The target was a bacterial NADH dehydrogenase, represented by this sequence: MEVEVEFIDEMINGYNRDKRAIVSMLQDIQDKYYYLPEDTLAYLSSAMEVPISLLYGFATFYRTFSLQPRGKHPISVCMGTACHVRGAGRIIEKIEREIDIKLGETSDDLLYSLDEVHCLGCCGLAPVVTVGDDLYGKITVTKIPGILKKYKTSKEEPVSQID

The starting design was a 65-residue minibinder: DREMEALFGLAMHLAQSEERRRMARLYRDLFYRYERQGDAAGAQAARNVMYDLIFRYYDEREAAQ

All structures and effects on binding described here were computed, and none was tested by experiment.

## Design 1: positions 2, 3 and 26

Changing the binder's arginine 2 to glutamate, glutamate 3 to leucine and leucine 26 to arginine gave predicted binding about equivalent to the start. Glu2 kept the contact with target Tyr62 but lost Thr64, while Leu3 lay against target Val23, as glutamate had. Position 26 made no lasting contact in either form. The starting design was retained.

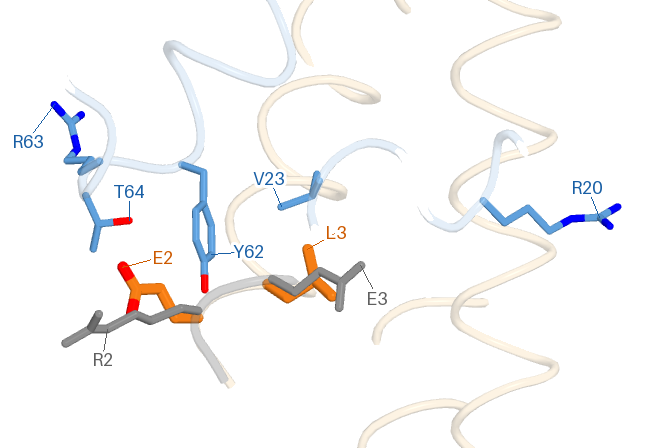
Arginine 2 to glutamate and glutamate 3 to leucine, with old side chains gray, new ones orange, and target residues, including Val23, Tyr62 and Thr64, blue. Dashes in these pictures mark polar contacts in a single prediction; only those that persist from model to model count as bonds in the text.

## Design 2: position 3

Glutamate 3 to leucine, made alone, was predicted to leave the binder holding far less tightly. Glu3 had rested on target Val23, but the variant could not be placed reliably. Leucine had reached that same valine in design 1, so the contacts did not explain the loss.

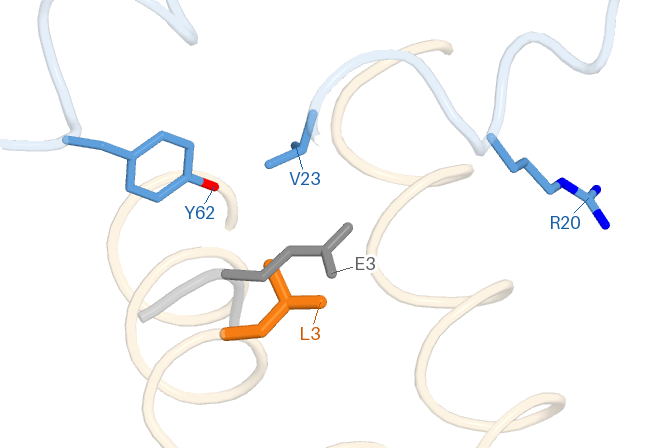
Glutamate 3 to leucine, near target Arg20, Val23 and Tyr62.

## Design 3: positions 31 and 55

Modelling placed phenylalanine 31 to tyrosine with phenylalanine 55 to tyrosine above the starting design, and both edits were kept. On the binder's third helix, Tyr55 preserved the ring's packing against target Lys19, Val50, Leu54 and Phe58 and added a hydrogen bond to the Lys19 backbone. That bond plausibly helped, although Tyr31, which had no stable target contact, could also have contributed. Binder Arg2 meanwhile lost its contact with target Thr64.

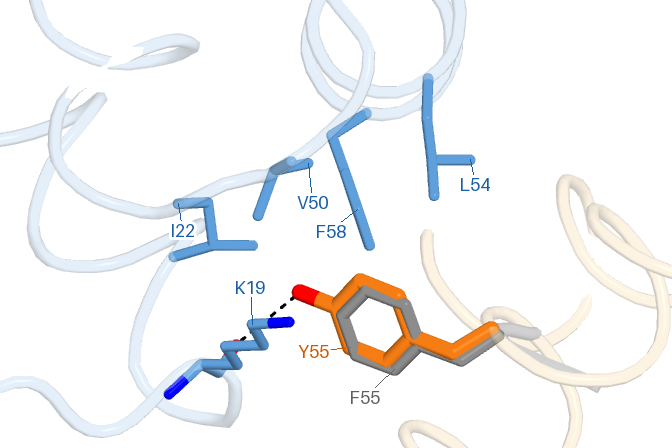
Phenylalanine 55 to tyrosine, among target Lys19, Val50, Leu54 and Phe58.

## Design 4: position 3

Glutamate 3 to leucine, now made on design 3, gave an improved binder in the predictions and was carried forward. Both side chains touched target Val23, whose nonpolar surface would be expected to suit leucine better. Yet the same edit had fared badly in design 2, so its value apparently depended on the rest of the binder.

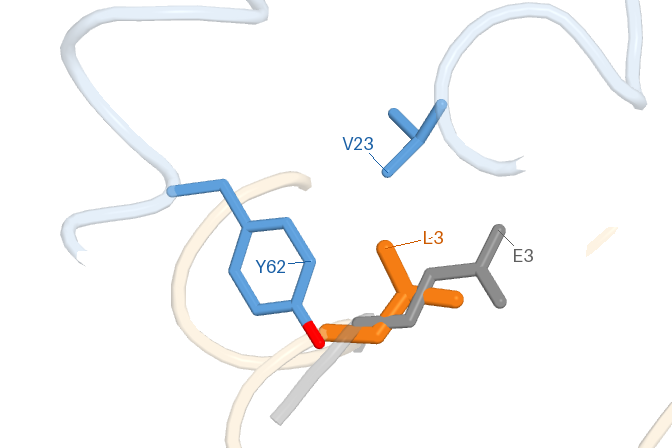
Glutamate 3 to leucine, beside target Val23 and Tyr62.

## Design 5: positions 10 and 13

With leucine 10 to tryptophan and histidine 13 to tyrosine, computed binding was far weaker than for the best design so far. From the first helix, Leu10 had fitted against target Gly57, Phe58 and Phe61, and His13 against the same Phe61. No dependable complex emerged, perhaps because the larger rings crowded a closely fitted surface.

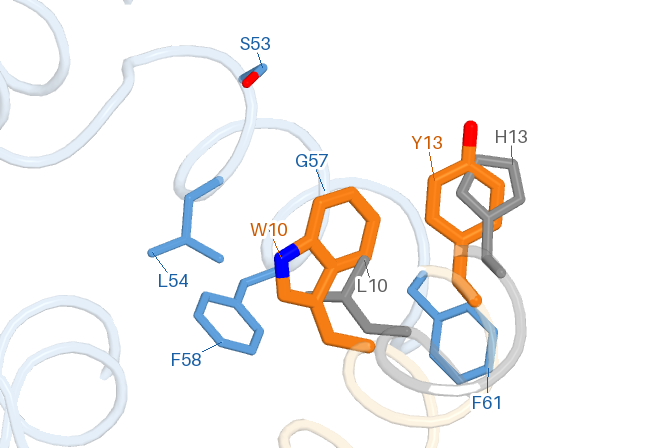
Leucine 10 to tryptophan and histidine 13 to tyrosine, facing target Gly57, Phe58 and Phe61.

## Design 6: positions 7 and 55

Leucine 7 to valine with tyrosine 55 to phenylalanine was predicted to impair binding severely. Both original residues had touched target Phe58, and Tyr55 had bonded to the backbone of target Lys19. The new arrangement was uncertain, but valine's shorter reach and the missing hydroxyl were both possible causes.

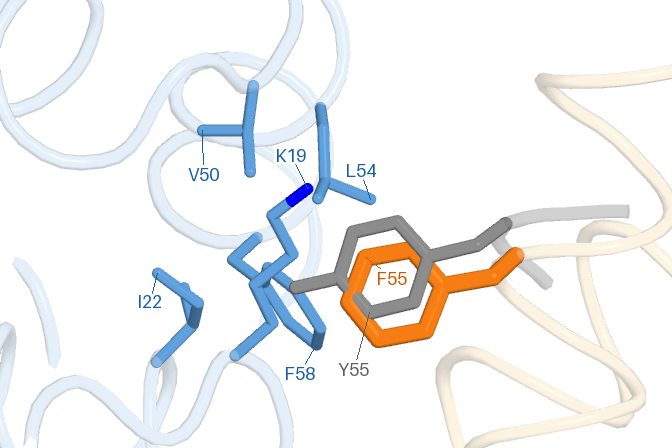
Tyrosine 55 to phenylalanine, near target Lys19, Val50, Leu54 and Phe58.

## Design 7: positions 3, 51 and 52

Leucine 3 to phenylalanine, tyrosine 51 to aspartate and aspartate 52 to glutamine together gave a far worse prediction, with no settled placement. Leu3 had met target Val23, Tyr51 had covered target Arg20, Ile22, Val23 and Phe58, and Asp52 had formed a salt bridge with that arginine. Removing a broad ring and the charge at position 52 probably cost binding, though no edit was isolated.

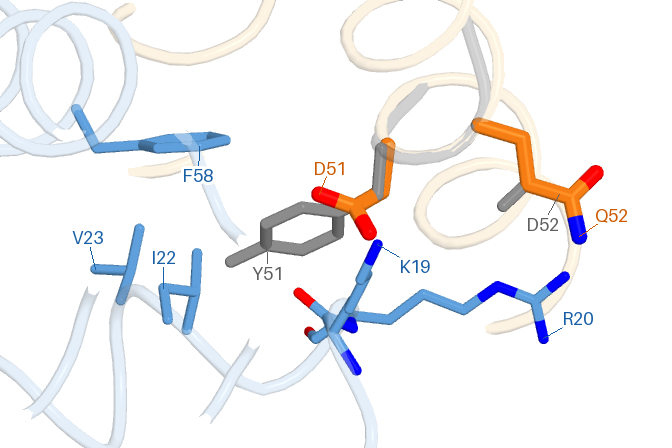
Tyrosine 51 to aspartate and aspartate 52 to glutamine, overlaid on the earlier pose by target Arg20, Val23 and Phe58.

## Design 8: positions 3 and 51

Leucine 3 to methionine with tyrosine 51 to leucine left the modelled binding much looser and its geometry unclear. The original residues had shared target Val23, with Tyr51 also spanning target Arg20, Ile22 and Phe58. Both replacements were nonpolar, which suggested that shape mattered as well as hydrophobicity.

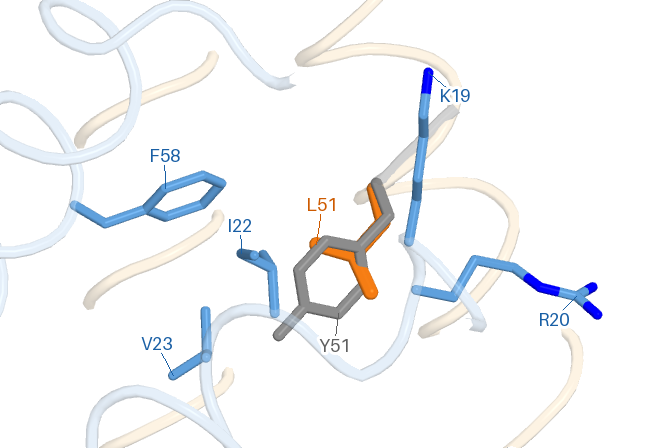
Tyrosine 51 to leucine, beside target Arg20, Ile22, Val23 and Phe58.

## Design 9: positions 54 and 58

The calculations put isoleucine 54 to valine with tyrosine 58 to glutamate far below the best design so far. Binder Ile54 had touched target Phe58, while binder Tyr58 had lain on target Pro51 and Leu54 and hydrogen-bonded to Ser53. The variant found no convincing fit, possibly because it offered less nonpolar surface and brought a charge to a largely hydrophobic patch.

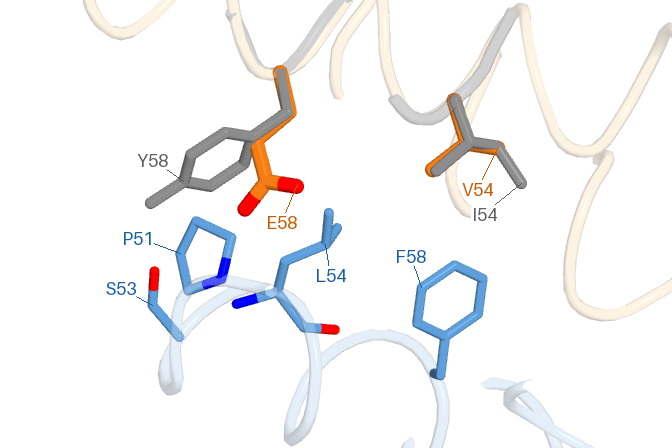
Isoleucine 54 to valine and tyrosine 58 to glutamate, overlaid on the earlier pose by target Pro51, Ser53, Leu54 and Phe58.

## Design 10: positions 1 and 57

The variant carrying aspartate 1 to serine and tyrosine 57 to phenylalanine was modelled as an improved binder, and it replaced design 4 as the best design so far. Neither position, one in the binder's terminal loop and the other in its third helix, contacted the target consistently before or after. The contacts left this gain unexplained.

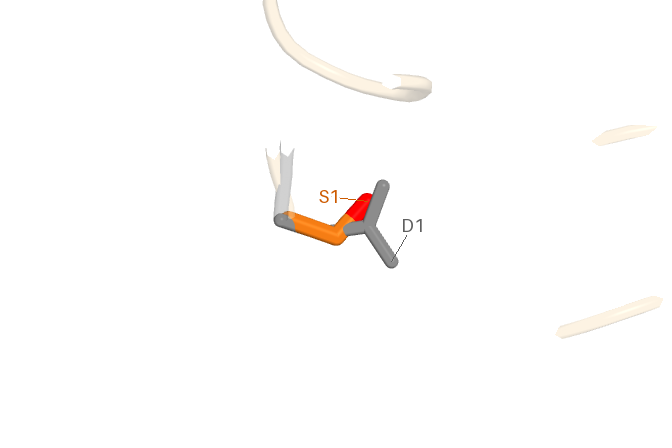
Aspartate 1 to serine, with no target residue near enough to draw.

## Design 11: positions 13, 52 and 58

After histidine 13 to leucine, aspartate 52 to glutamate and tyrosine 58 to leucine, expected binding was far weaker, and the complex was poorly defined. His13 had contacted target Phe61, Asp52 had paired with target Arg20, and Tyr58 had engaged target Pro51, Ser53 and Leu54. Leucine's side chain could not replace the hydrogen bond to that serine, and the longer acid may have misaligned the salt bridge.

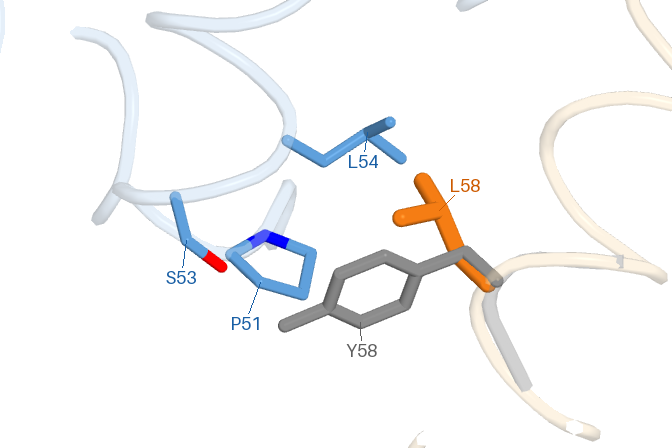
Tyrosine 58 to leucine, superimposed on the earlier pose near target Pro51, Ser53 and Leu54.

## Design 12: positions 51 and 58

Tyrosine 51 to leucine with tyrosine 58 to histidine greatly impaired predicted binding. His58 retained the contacts with target Pro51 and Leu54 and the hydrogen bond to Ser53. Leu51 still touched target Arg20 and Phe58 but no longer reached Val23. Elsewhere, binder Tyr55 lost target Phe58 and binder Leu3 gained target Tyr62. Thinner packing around the target's valine and phenylalanine was a plausible cause, though the smaller ring of His58 could also have mattered.

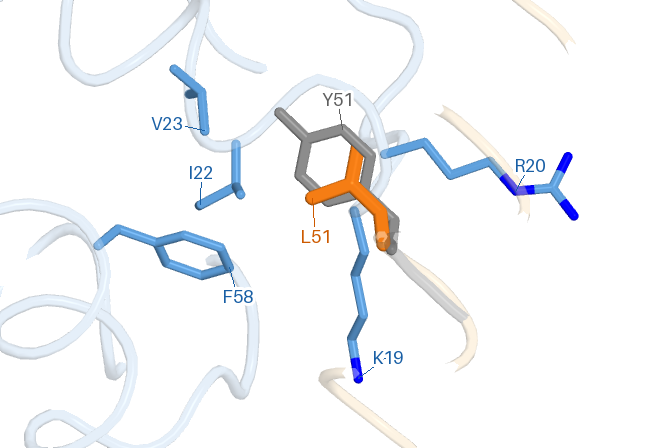
Tyrosine 51 to leucine, facing target Arg20, Val23 and Phe58.

## Design 13: positions 3 and 55

Reverting leucine 3 to glutamate and tyrosine 55 to phenylalanine gave a much worse computed result. Glu3 still met target Val23, and Phe55 kept the ring's packing but lost the hydrogen bond to target Lys19. Binder Tyr51 also slipped off target Val23. New hydrogen bonds from binder Arg47 and Tyr51 to the backbone of target Arg20 apparently did not compensate.

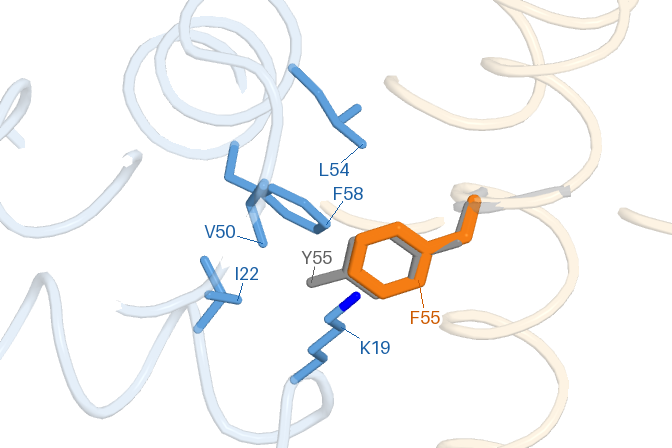
Tyrosine 55 to phenylalanine, among target Lys19, Ile22, Val50, Leu54 and Phe58.

## Design 14: positions 2, 26 and 49

Arginine 2 to glutamate, leucine 26 to arginine and valine 49 to threonine were predicted to tighten binding relative to design 10, and all were kept. Arg2 had only grazed target Tyr62 and Thr64, whereas Glu2 settled against Tyr62 and formed a salt bridge with target Arg63. Positions 26 and 49 remained without regular target contact. Replacing a like charge with an opposite one offered a reasonable explanation, since design 1 had carried Glu2 with neither the bridge nor a gain, but the edit was never tested alone.

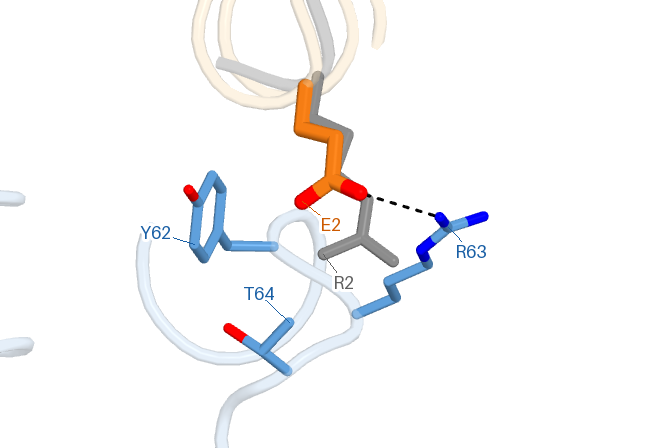
Arginine 2 to glutamate, beside target Tyr62, Arg63 and Thr64.

## Design 15: positions 2, 51 and 52

Modelling ranked the combination of glutamate 2 to aspartate, tyrosine 51 to phenylalanine and aspartate 52 to histidine far below the best design so far. Glu2 and Asp52 had paired with target Arg63 and Arg20 respectively, and Tyr51 had covered target Arg20, Val23 and Phe58. No trustworthy placement resulted. Shortening one acid and removing the other may have broken both bridges, while the role of the lost hydroxyl stayed unknown.

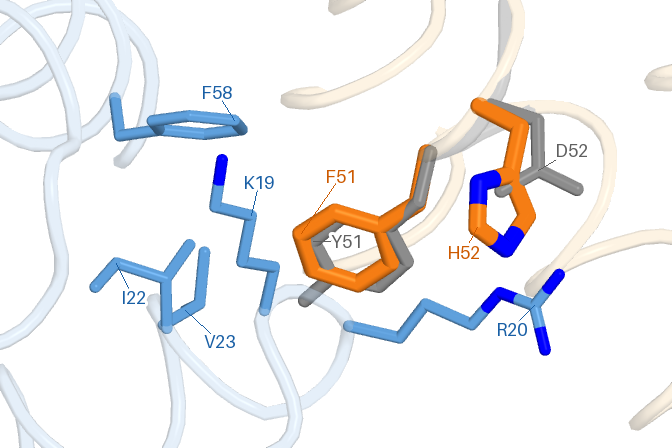
Tyrosine 51 to phenylalanine and aspartate 52 to histidine, overlaid on the earlier pose by target Arg20, Val23 and Phe58.

## Design 16: positions 52 and 54

Aspartate 52 to glutamate with isoleucine 54 to threonine produced a badly compromised binder in the predictions, with no clear binding mode. Asp52 had paired with target Arg20, and Ile54 had leaned on target Phe58. Glutamate kept the charge but may have overshot its partner, while threonine offered the aromatic ring a smaller, more polar neighbour.

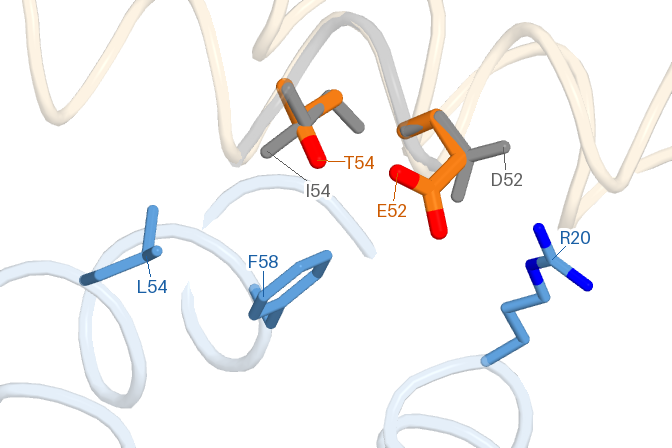
Aspartate 52 to glutamate and isoleucine 54 to threonine, superimposed on the earlier pose near target Arg20, Leu54 and Phe58.

## Design 17: positions 7, 13 and 55

With leucine 7 to valine, histidine 13 to methionine and tyrosine 55 to alanine, the variant was expected to bind far more weakly, and its position was doubtful. Leu7 and His13 had touched target Phe58 and Phe61 respectively. Alanine could supply neither the hydroxyl that bonded to target Lys19 nor the ring that met target Val50, Leu54 and Phe58, so lost packing probably contributed.

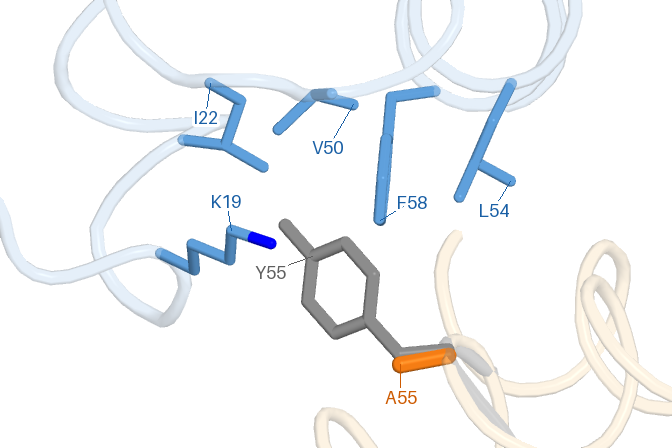
Tyrosine 55 to alanine, overlaid on the earlier pose among target Lys19, Val50, Leu54 and Phe58.

## The resulting binder

Design 14 was the best overall, with a confidently modelled interface and far better predicted binding than the start. It carried Ser1, Glu2, Leu3, Arg26, Tyr31, Thr49, Tyr55 and Phe57.

Its sequence was: SELMEALFGLAMHLAQSEERRRMARRYRDLYYRYERQGDAAGAQAARNTMYDLIYRFYDEREAAQ

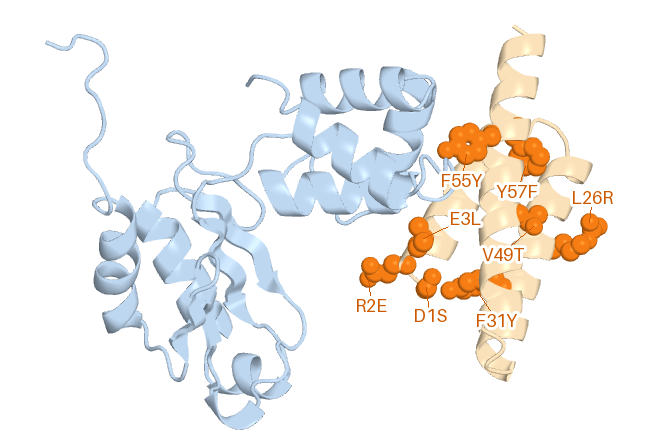
The final complex, with the target pale blue, the binder pale orange and side chains that differ from the start as orange spheres.

The predictions favored a binder whose first and third helices covered the hydrophobic surface around target Phe58 and Phe61. This used aliphatic side chains at binder positions 7, 10 and 54, histidine at 13, and tyrosines at 51, 55 and 58, the last two adding hydrogen bonds to the target's Lys19 backbone and to Ser53. Acidic Glu2 and Asp52 on the binder complemented target Arg63 and Arg20, and Leu3 suited target Val23 once Tyr31 and Tyr55 were present.

The predictions disfavored designs that shortened the aliphatic residues, enlarged positions 10 and 13, or replaced Asp52 or any interface tyrosine, even conservatively. Because those edits came in groups, the caution applied more firmly to the combinations than to any single side chain.